# Shaping a minibinder for dihydroneopterin aldolase

The target is 7,8-dihydroneopterin aldolase, a folate biosynthesis enzyme, from the Bacteroidota/Chlorobiota group.

Target sequence: MKKSLTKLTIKNLEFYAFHGVKDEEKKLGGRYQMDLELYYDSTNAIANDKLSSALNFEDILYTIAGELSQKNFNLIETLAHQILSVVADNYPILSKAIVRIRKFNIPFKGILDYIETEQYFERD

The starting binder, 69 residues long: SRRKKQIEKIRKKYADSDLKIVEREKYLLVRIDGKAYFVVVFPDDDDDDDDKGVVWLRLKDDAFDLLEQ

Here is the predicted structure of the unmutated complex.
């Protein structure tokens, strides 16, 4: 049987933060959303029906919260990179991960709904 | 504790709301008027900023019932 990767998705994780270049962004903050797609080999977890061999989403949320508590960035691309870095470091089982970050706090009303960055890593 | 101080602050701020707080080992599960939150209170270094090191993650509204069990 050819082995395939298992995908765990955390979608539309919303938080309020103070990222950005402009003073009002740093002072007033804004609404953000994150998608996180995590790819790993679940053979052991499925074979044993065991949570300890799978990804625990509450632990992932705690890890993300820890990174969000550290500091603010000028660019959402930098935030996305930091989220990928902490996830890669804390979950060596992952072969691939994709993060998308949406920023809704746009200075121009009605022009855009949000801006989004998407980044990924692959382990090989 | 800093966590207990945050819980009292939340109860005071949302005294007129439909509020429920469930304490877990590493986080608080909070429901405010049907909205669900995963809240983490990290250690503080004696700053006067009570909100420093407190992170709120908004979940889907029905997540509270699912996670509370």
């Amino acid at each position: 049987m050819k082995k395939s990767l298992t995908k765990l998705t955390i979608k539309n994780l919303e938080f309020y933060a103070f990222h950005g270049v402009k003073d009002e962004e740093k002072k007033l903050g804004g609404r953000y959303q994150m998608d996180l797609e995590l790819y790993y080999d679940s053979t052991n977890a499925i074979a044993n029906d065991k949570l300890s061999s799978a990804l625990n989403f509450e632990d992932i949320l705690y890890t993300i919260a820890g990174e969000l508590s550290q500091k603010n960035f000028n660019l959402i691309e930098t935030l996305a990179h930091q989220i990928l870095s902490v996830v890669a470091d804390n979950y060596p089982i992952l072969s691939k991960a994709i993060v998308r970050i949406r920023k809704f706090n746009i200075p121009f009303k009605g022009i855009l709904d949000y801006i989004e960055t998407e980044q990924y890593f692959e382990r090989d | 504790s800093r966590r207990k101080k945050q819980i009292e602050k939340i109860r005071k701020k949302y005294a007129d709301s439909d509020l429920k707080i469930v304490e877990r080992e590493k986080y608080l599960l909070v429901r405010i008027d049907g909205k669900a939150y995963f809240v983490v209170v990290f250690p503080d270094d004696d700053d006067d900023d009570d909100d420093k090191g407190v992170v709120w993650l908004r979940l889907k509204d029905d997540a509270f019932d699912l996670l509370e069990q």

The site combines a target strand, I10 to F15, with a helical face bearing F57, E58, L61, Y62, A65, G66, L68 and S69. All structures and binding outcomes here are computational estimates, and none has been measured. Each candidate modifies the reference, the best design so far, and is compared with it.

## F38→W

The binder's F38, on its third strand, rests against target L61. Does tryptophan make binding stronger or weaker?

Prediction: Much weaker.

The model finds no reliable placement for the binder. The larger double ring may not fit here.

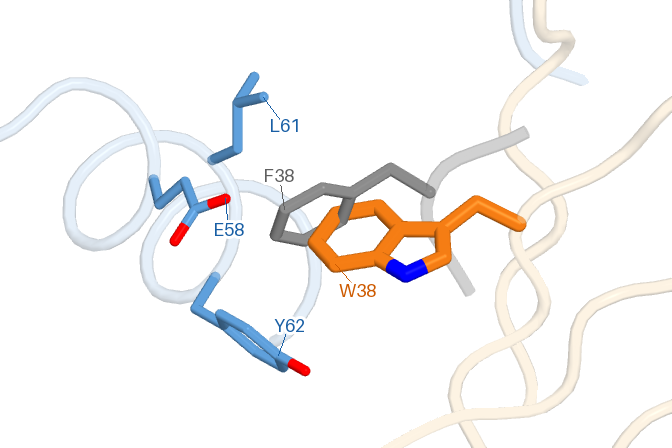
F38→W beside target E58, L61 and Y62, with the old side chain gray, the new one orange and the target's residues blue. Dashes in these pictures mark polar contacts in a single prediction; the text follows the consensus of the predictions, so the two can differ.

## V40→T, W56→R and L59→Q

Binder V40 lies against target Y62 and A65. On the fourth strand, W56 grazes target E14 and F15, and L59 grazes L13 and L61. Do these substitutions compromise binding?

Prediction: Yes, severely.

No convincing complex emerges. All three add polarity, which could disturb the interface or the fold, but their effects cannot be separated.

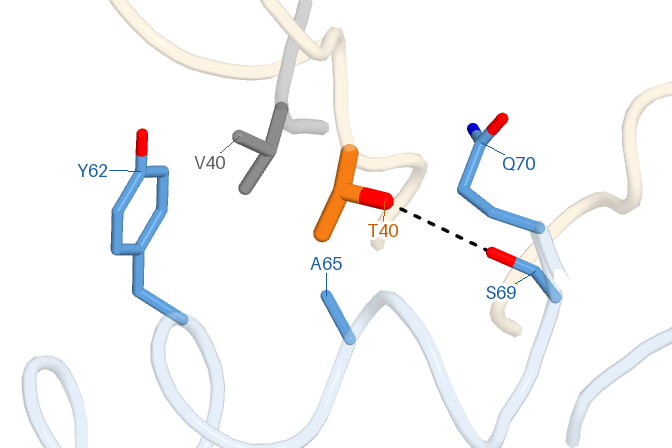
V40→T with target Y62, A65, S69 and Q70.

## F42→T

From a binder loop, F42 covers target Y62, A65, G66 and S69. Can we order the threonine version without worrying about losing binding?

Prediction: No, binding likely drops sharply.

The binder's position becomes uncertain. Small target side chains leave a shallow surface that a ring can cover and threonine probably cannot.

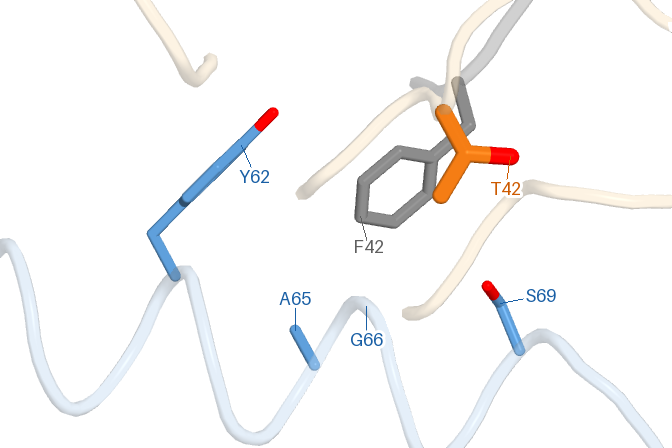
F42→T with target Y62, A65, G66 and S69.

## F38→L

Now leucine replaces the binder ring that meets target L61. Is this affinity-enhancing, affinity-reducing or neutral?

Prediction: Strongly affinity-reducing.

Again the complex cannot be modelled with confidence. With both larger and smaller hydrophobic residues faring badly, phenylalanine's shape seems to matter.

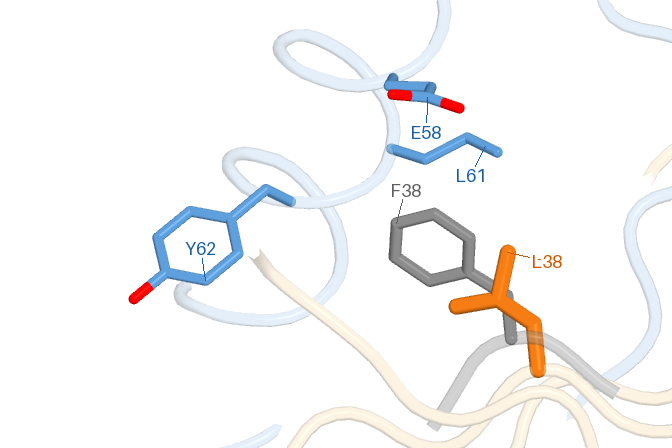
F38→L with target E58, L61 and Y62.

## A63→M

A63, in the binder's second helix, makes no lasting contact with the target. Would methionine compromise the binder's hold?

Prediction: Unlikely; the hold probably tightens.

M63 reaches target F57, and its long, flexible side chain plausibly extends the hydrophobic interface. This candidate becomes the reference.

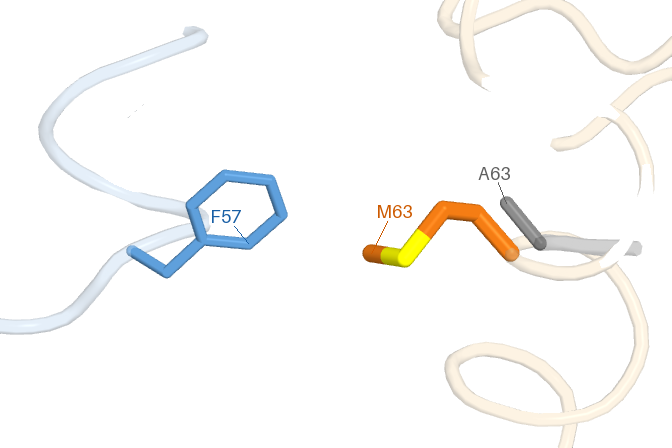
A63→M with target F57.

## K60→T

K60, on the binder's fourth strand, has no steady partner on the target. What is the likely effect of threonine?

Prediction: A gain in binding.

T60 has no steady partner either, so contacts do not explain the result. Threonine's preference for strands, or the removal of positive charge, may help. The reference now carries M63 and T60.

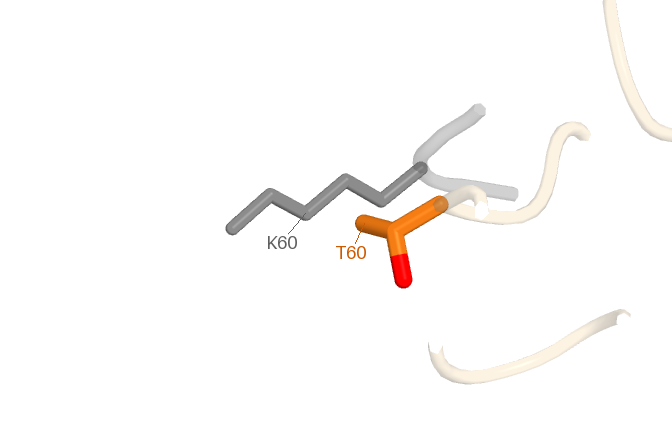
K60→T, with no target residue near enough to draw.

## F42→W

Tryptophan enlarges the binder ring lying over target Y62, A65, G66 and S69. Stronger or weaker?

Prediction: Weaker.

W42 touches the same residues. Its extra bulk finds no new partner and perhaps sits less comfortably.

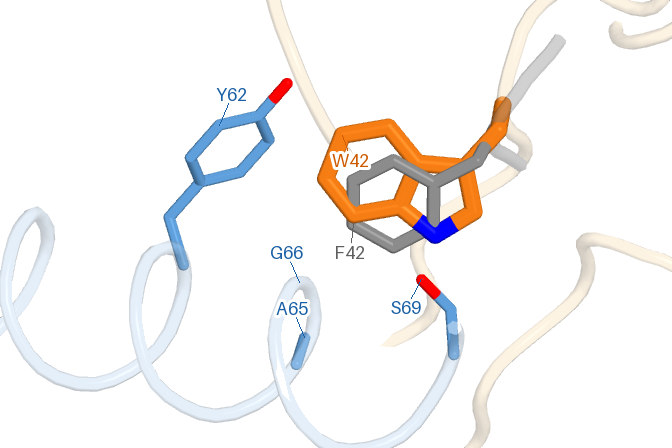
F42→W with target Y62, A65, G66 and S69.

## L66→F

L66, in the binder's second helix, only brushes target F57. Does phenylalanine compromise binding?

Prediction: No, binding stays about the same.

F66 settles against F57, yet the closer contact brings no clear benefit. The reference keeps leucine.

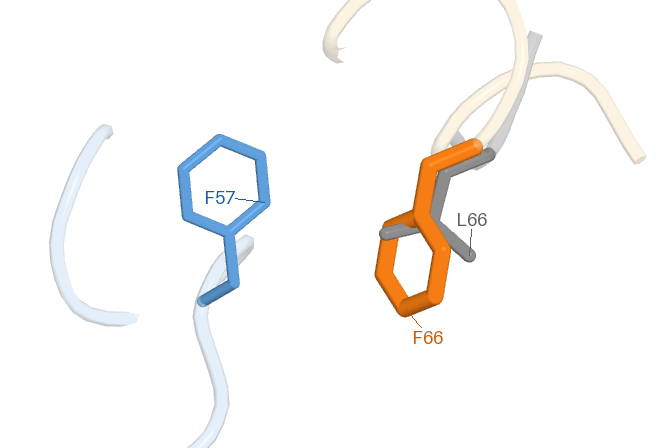
L66→F with target F57.

## L67→K

In the reference, binder L67 leans on target F57 and E58. Can we order lysine here without fear of losing binding?

Prediction: No, binding likely drops.

K67 forms a salt bridge with E58, and binder F38 also gains contact with E58, but position 67 loses F57. An ion pair near solvent probably cannot repay that lost hydrophobic packing.

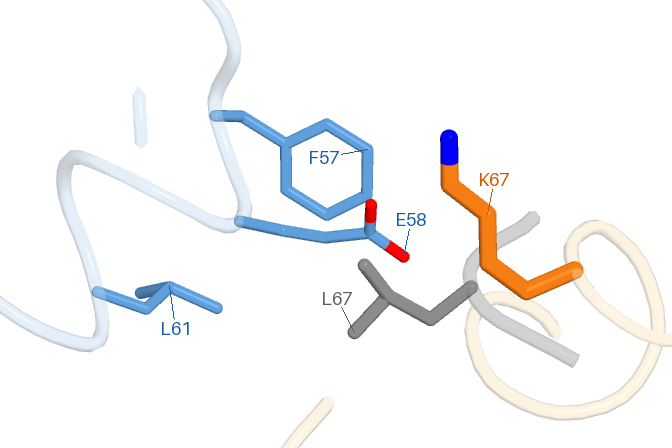
L67→K with target F57, E58 and L61.

## F42→Y

Tyrosine adds a hydroxyl to the binder ring spanning target Y62, A65, G66 and S69. Would you class it as enhancing, reducing or neutral?

Prediction: Affinity-reducing.

Y42 hydrogen-bonds to the backbone of G66 and keeps A65 and S69, but gives up Y62. Accommodating the hydroxyl may shift the ring from its best position.

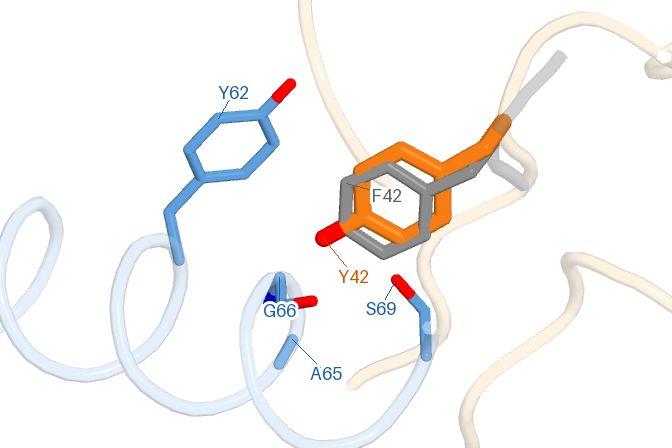
F42→Y with target Y62, A65, G66 and S69.

## L57→F

The binder's L57, on its fourth strand, sits against target L13. Would phenylalanine loosen the hold?

Prediction: Yes, it likely would.

The new ring touches target L13, F15, L61, I64, A65 and L68, while binder F38 loses a contact it has in the reference with target Y62. The ring may wedge the neighbouring surfaces apart, so more contacts need not mean a better fit.

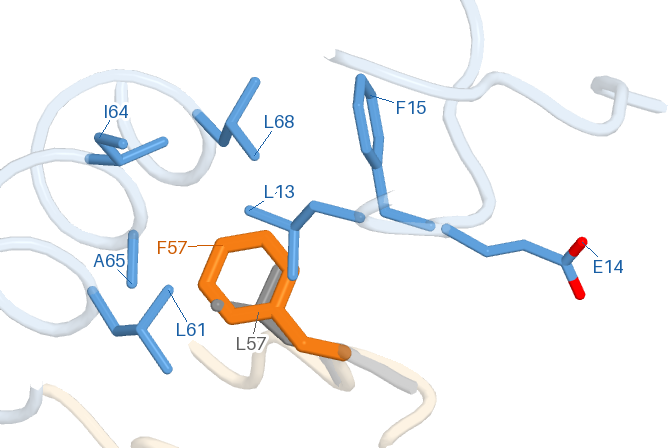
L57→F with target L13, F15, L61, I64, A65 and L68.

## V22→I, D44→V and L66→T

Binder V22, on the first strand, and D44, in a loop, have no regular target contact, while L66 skims target F57. What do you expect from changing them together?

Prediction: Likely a gain in binding.

I22 and V44 still lack steady contacts, and T66 still skims F57. The contacts offer no explanation, and no single substitution can take the credit. All three enter the reference.

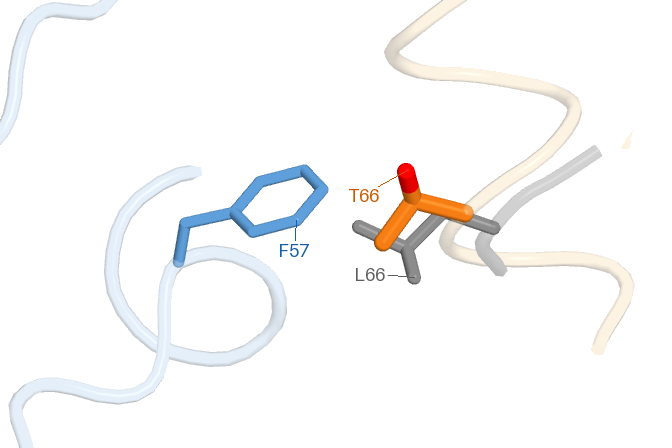
L66→T with target F57.

## F38→W, L57→G and T60→D

In this reference, binder F38 meets target L61 and Y62, L57 meets L13, and T60 lightly touches K11. Is the triple variant stronger or weaker?

Prediction: Far weaker.

No dependable binding arrangement appears. F38→W alone has this effect in the starting design and may suffice here. Glycine also removes a packing side chain, but neither its contribution nor aspartate's is isolated.

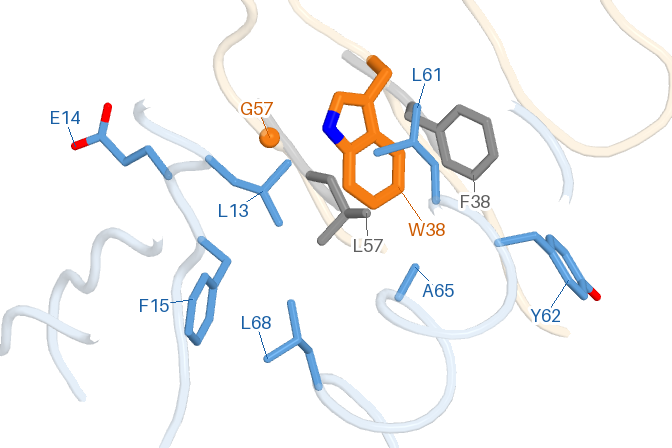
F38→W and L57→G with target L13, F15, L61, Y62 and A65.

## T60→R

Binder T60 just reaches target K11. Does arginine compromise binding?

Prediction: Yes, it does.

R60 holds no steady target contact, although binder L57 picks up target L61. Both lysine and arginine fare worse than threonine, suggesting that a long, positive side chain is unwelcome near K11.

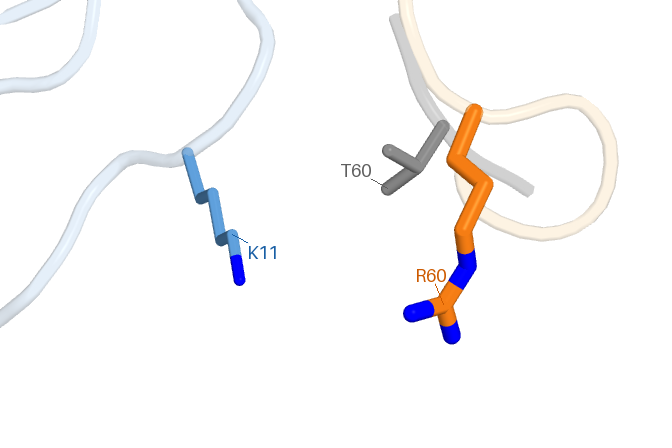
T60→R with target K11.

## F42→W in the updated reference

Binder F42 still covers target Y62, A65, G66 and S69. With I22, V44 and T66 present, can we safely order tryptophan?

Prediction: No, binding likely falls steeply.

W42 again keeps the same partners, so the contacts do not account for the size of the loss. A poorer fit of the larger ring remains plausible.

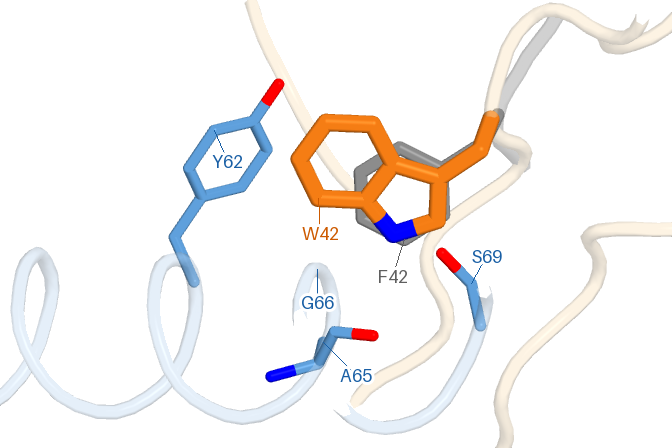
F42→W with target Y62, A65, G66 and S69.

## L59→I

Binder L59 makes glancing contact with target L13 and L61. Is isoleucine enhancing, reducing or neutral?

Prediction: Roughly neutral.

I59 makes the same light contacts, which apparently tolerate either branching pattern. The reference keeps leucine.

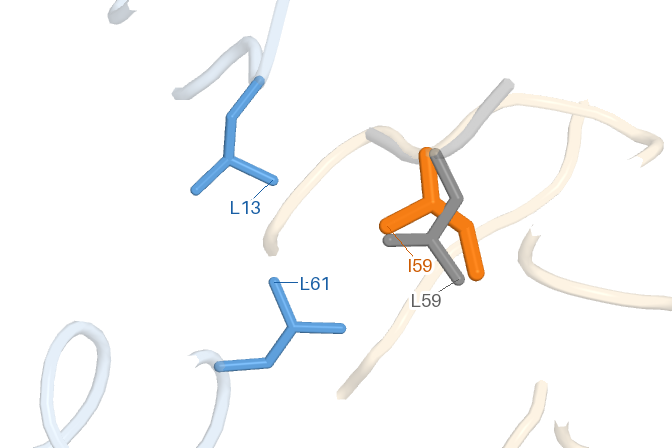
L59→I with target L13 and L61.

## The resulting design

The best design carries V22→I, D44→V, K60→T, A63→M and L66→T. It is predicted to bind far better than the start, with a confidently modelled interface.

Its sequence: SRRKKQIEKIRKKYADSDLKIIEREKYLLVRIDGKAYFVVVFPVDDDDDDDKGVVWLRLTDDMFDTLEQ

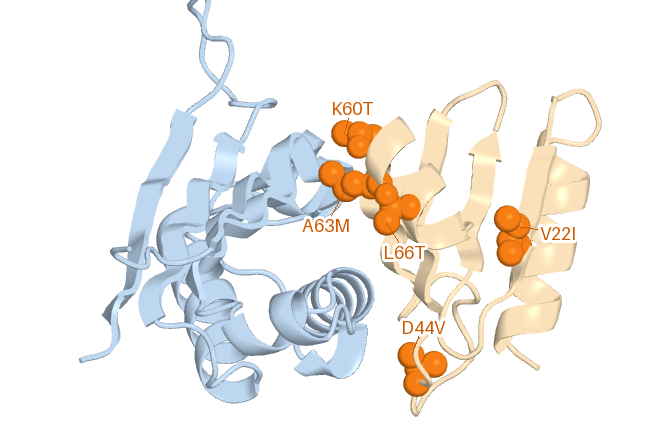
The whole final complex, with the target pale blue, the binder pale orange and side chains that differ from the start as orange spheres.

## What this target wants

The predictions favor closely fitted hydrophobic side chains along the target's helix: binder F38 against L61 and Y62, and binder F42 across Y62, A65, G66 and S69. Phenylalanine beats every alternative tried at both positions. They also favor the binder's moderately sized L57 against target L13, its M63 against I10 and F57, and its L67 against F57 and E58. Threonine is preferred at binder position 60, while positions 59 and 66 appear more tolerant.

Other modelled contacts persist from the start, though none is tested alone. Binder V40 and V55 flank target A65, K26 rests on Y62, Y27 hydrogen-bonds to E58, and R58 forms a backbone hydrogen bond with target E14.

The predictions argue against resizing the rings at binder positions 38 and 42, crowding position 57, placing positive charge at 60, or trading hydrophobic packing at 42 or 67 for a hydrogen bond or salt bridge.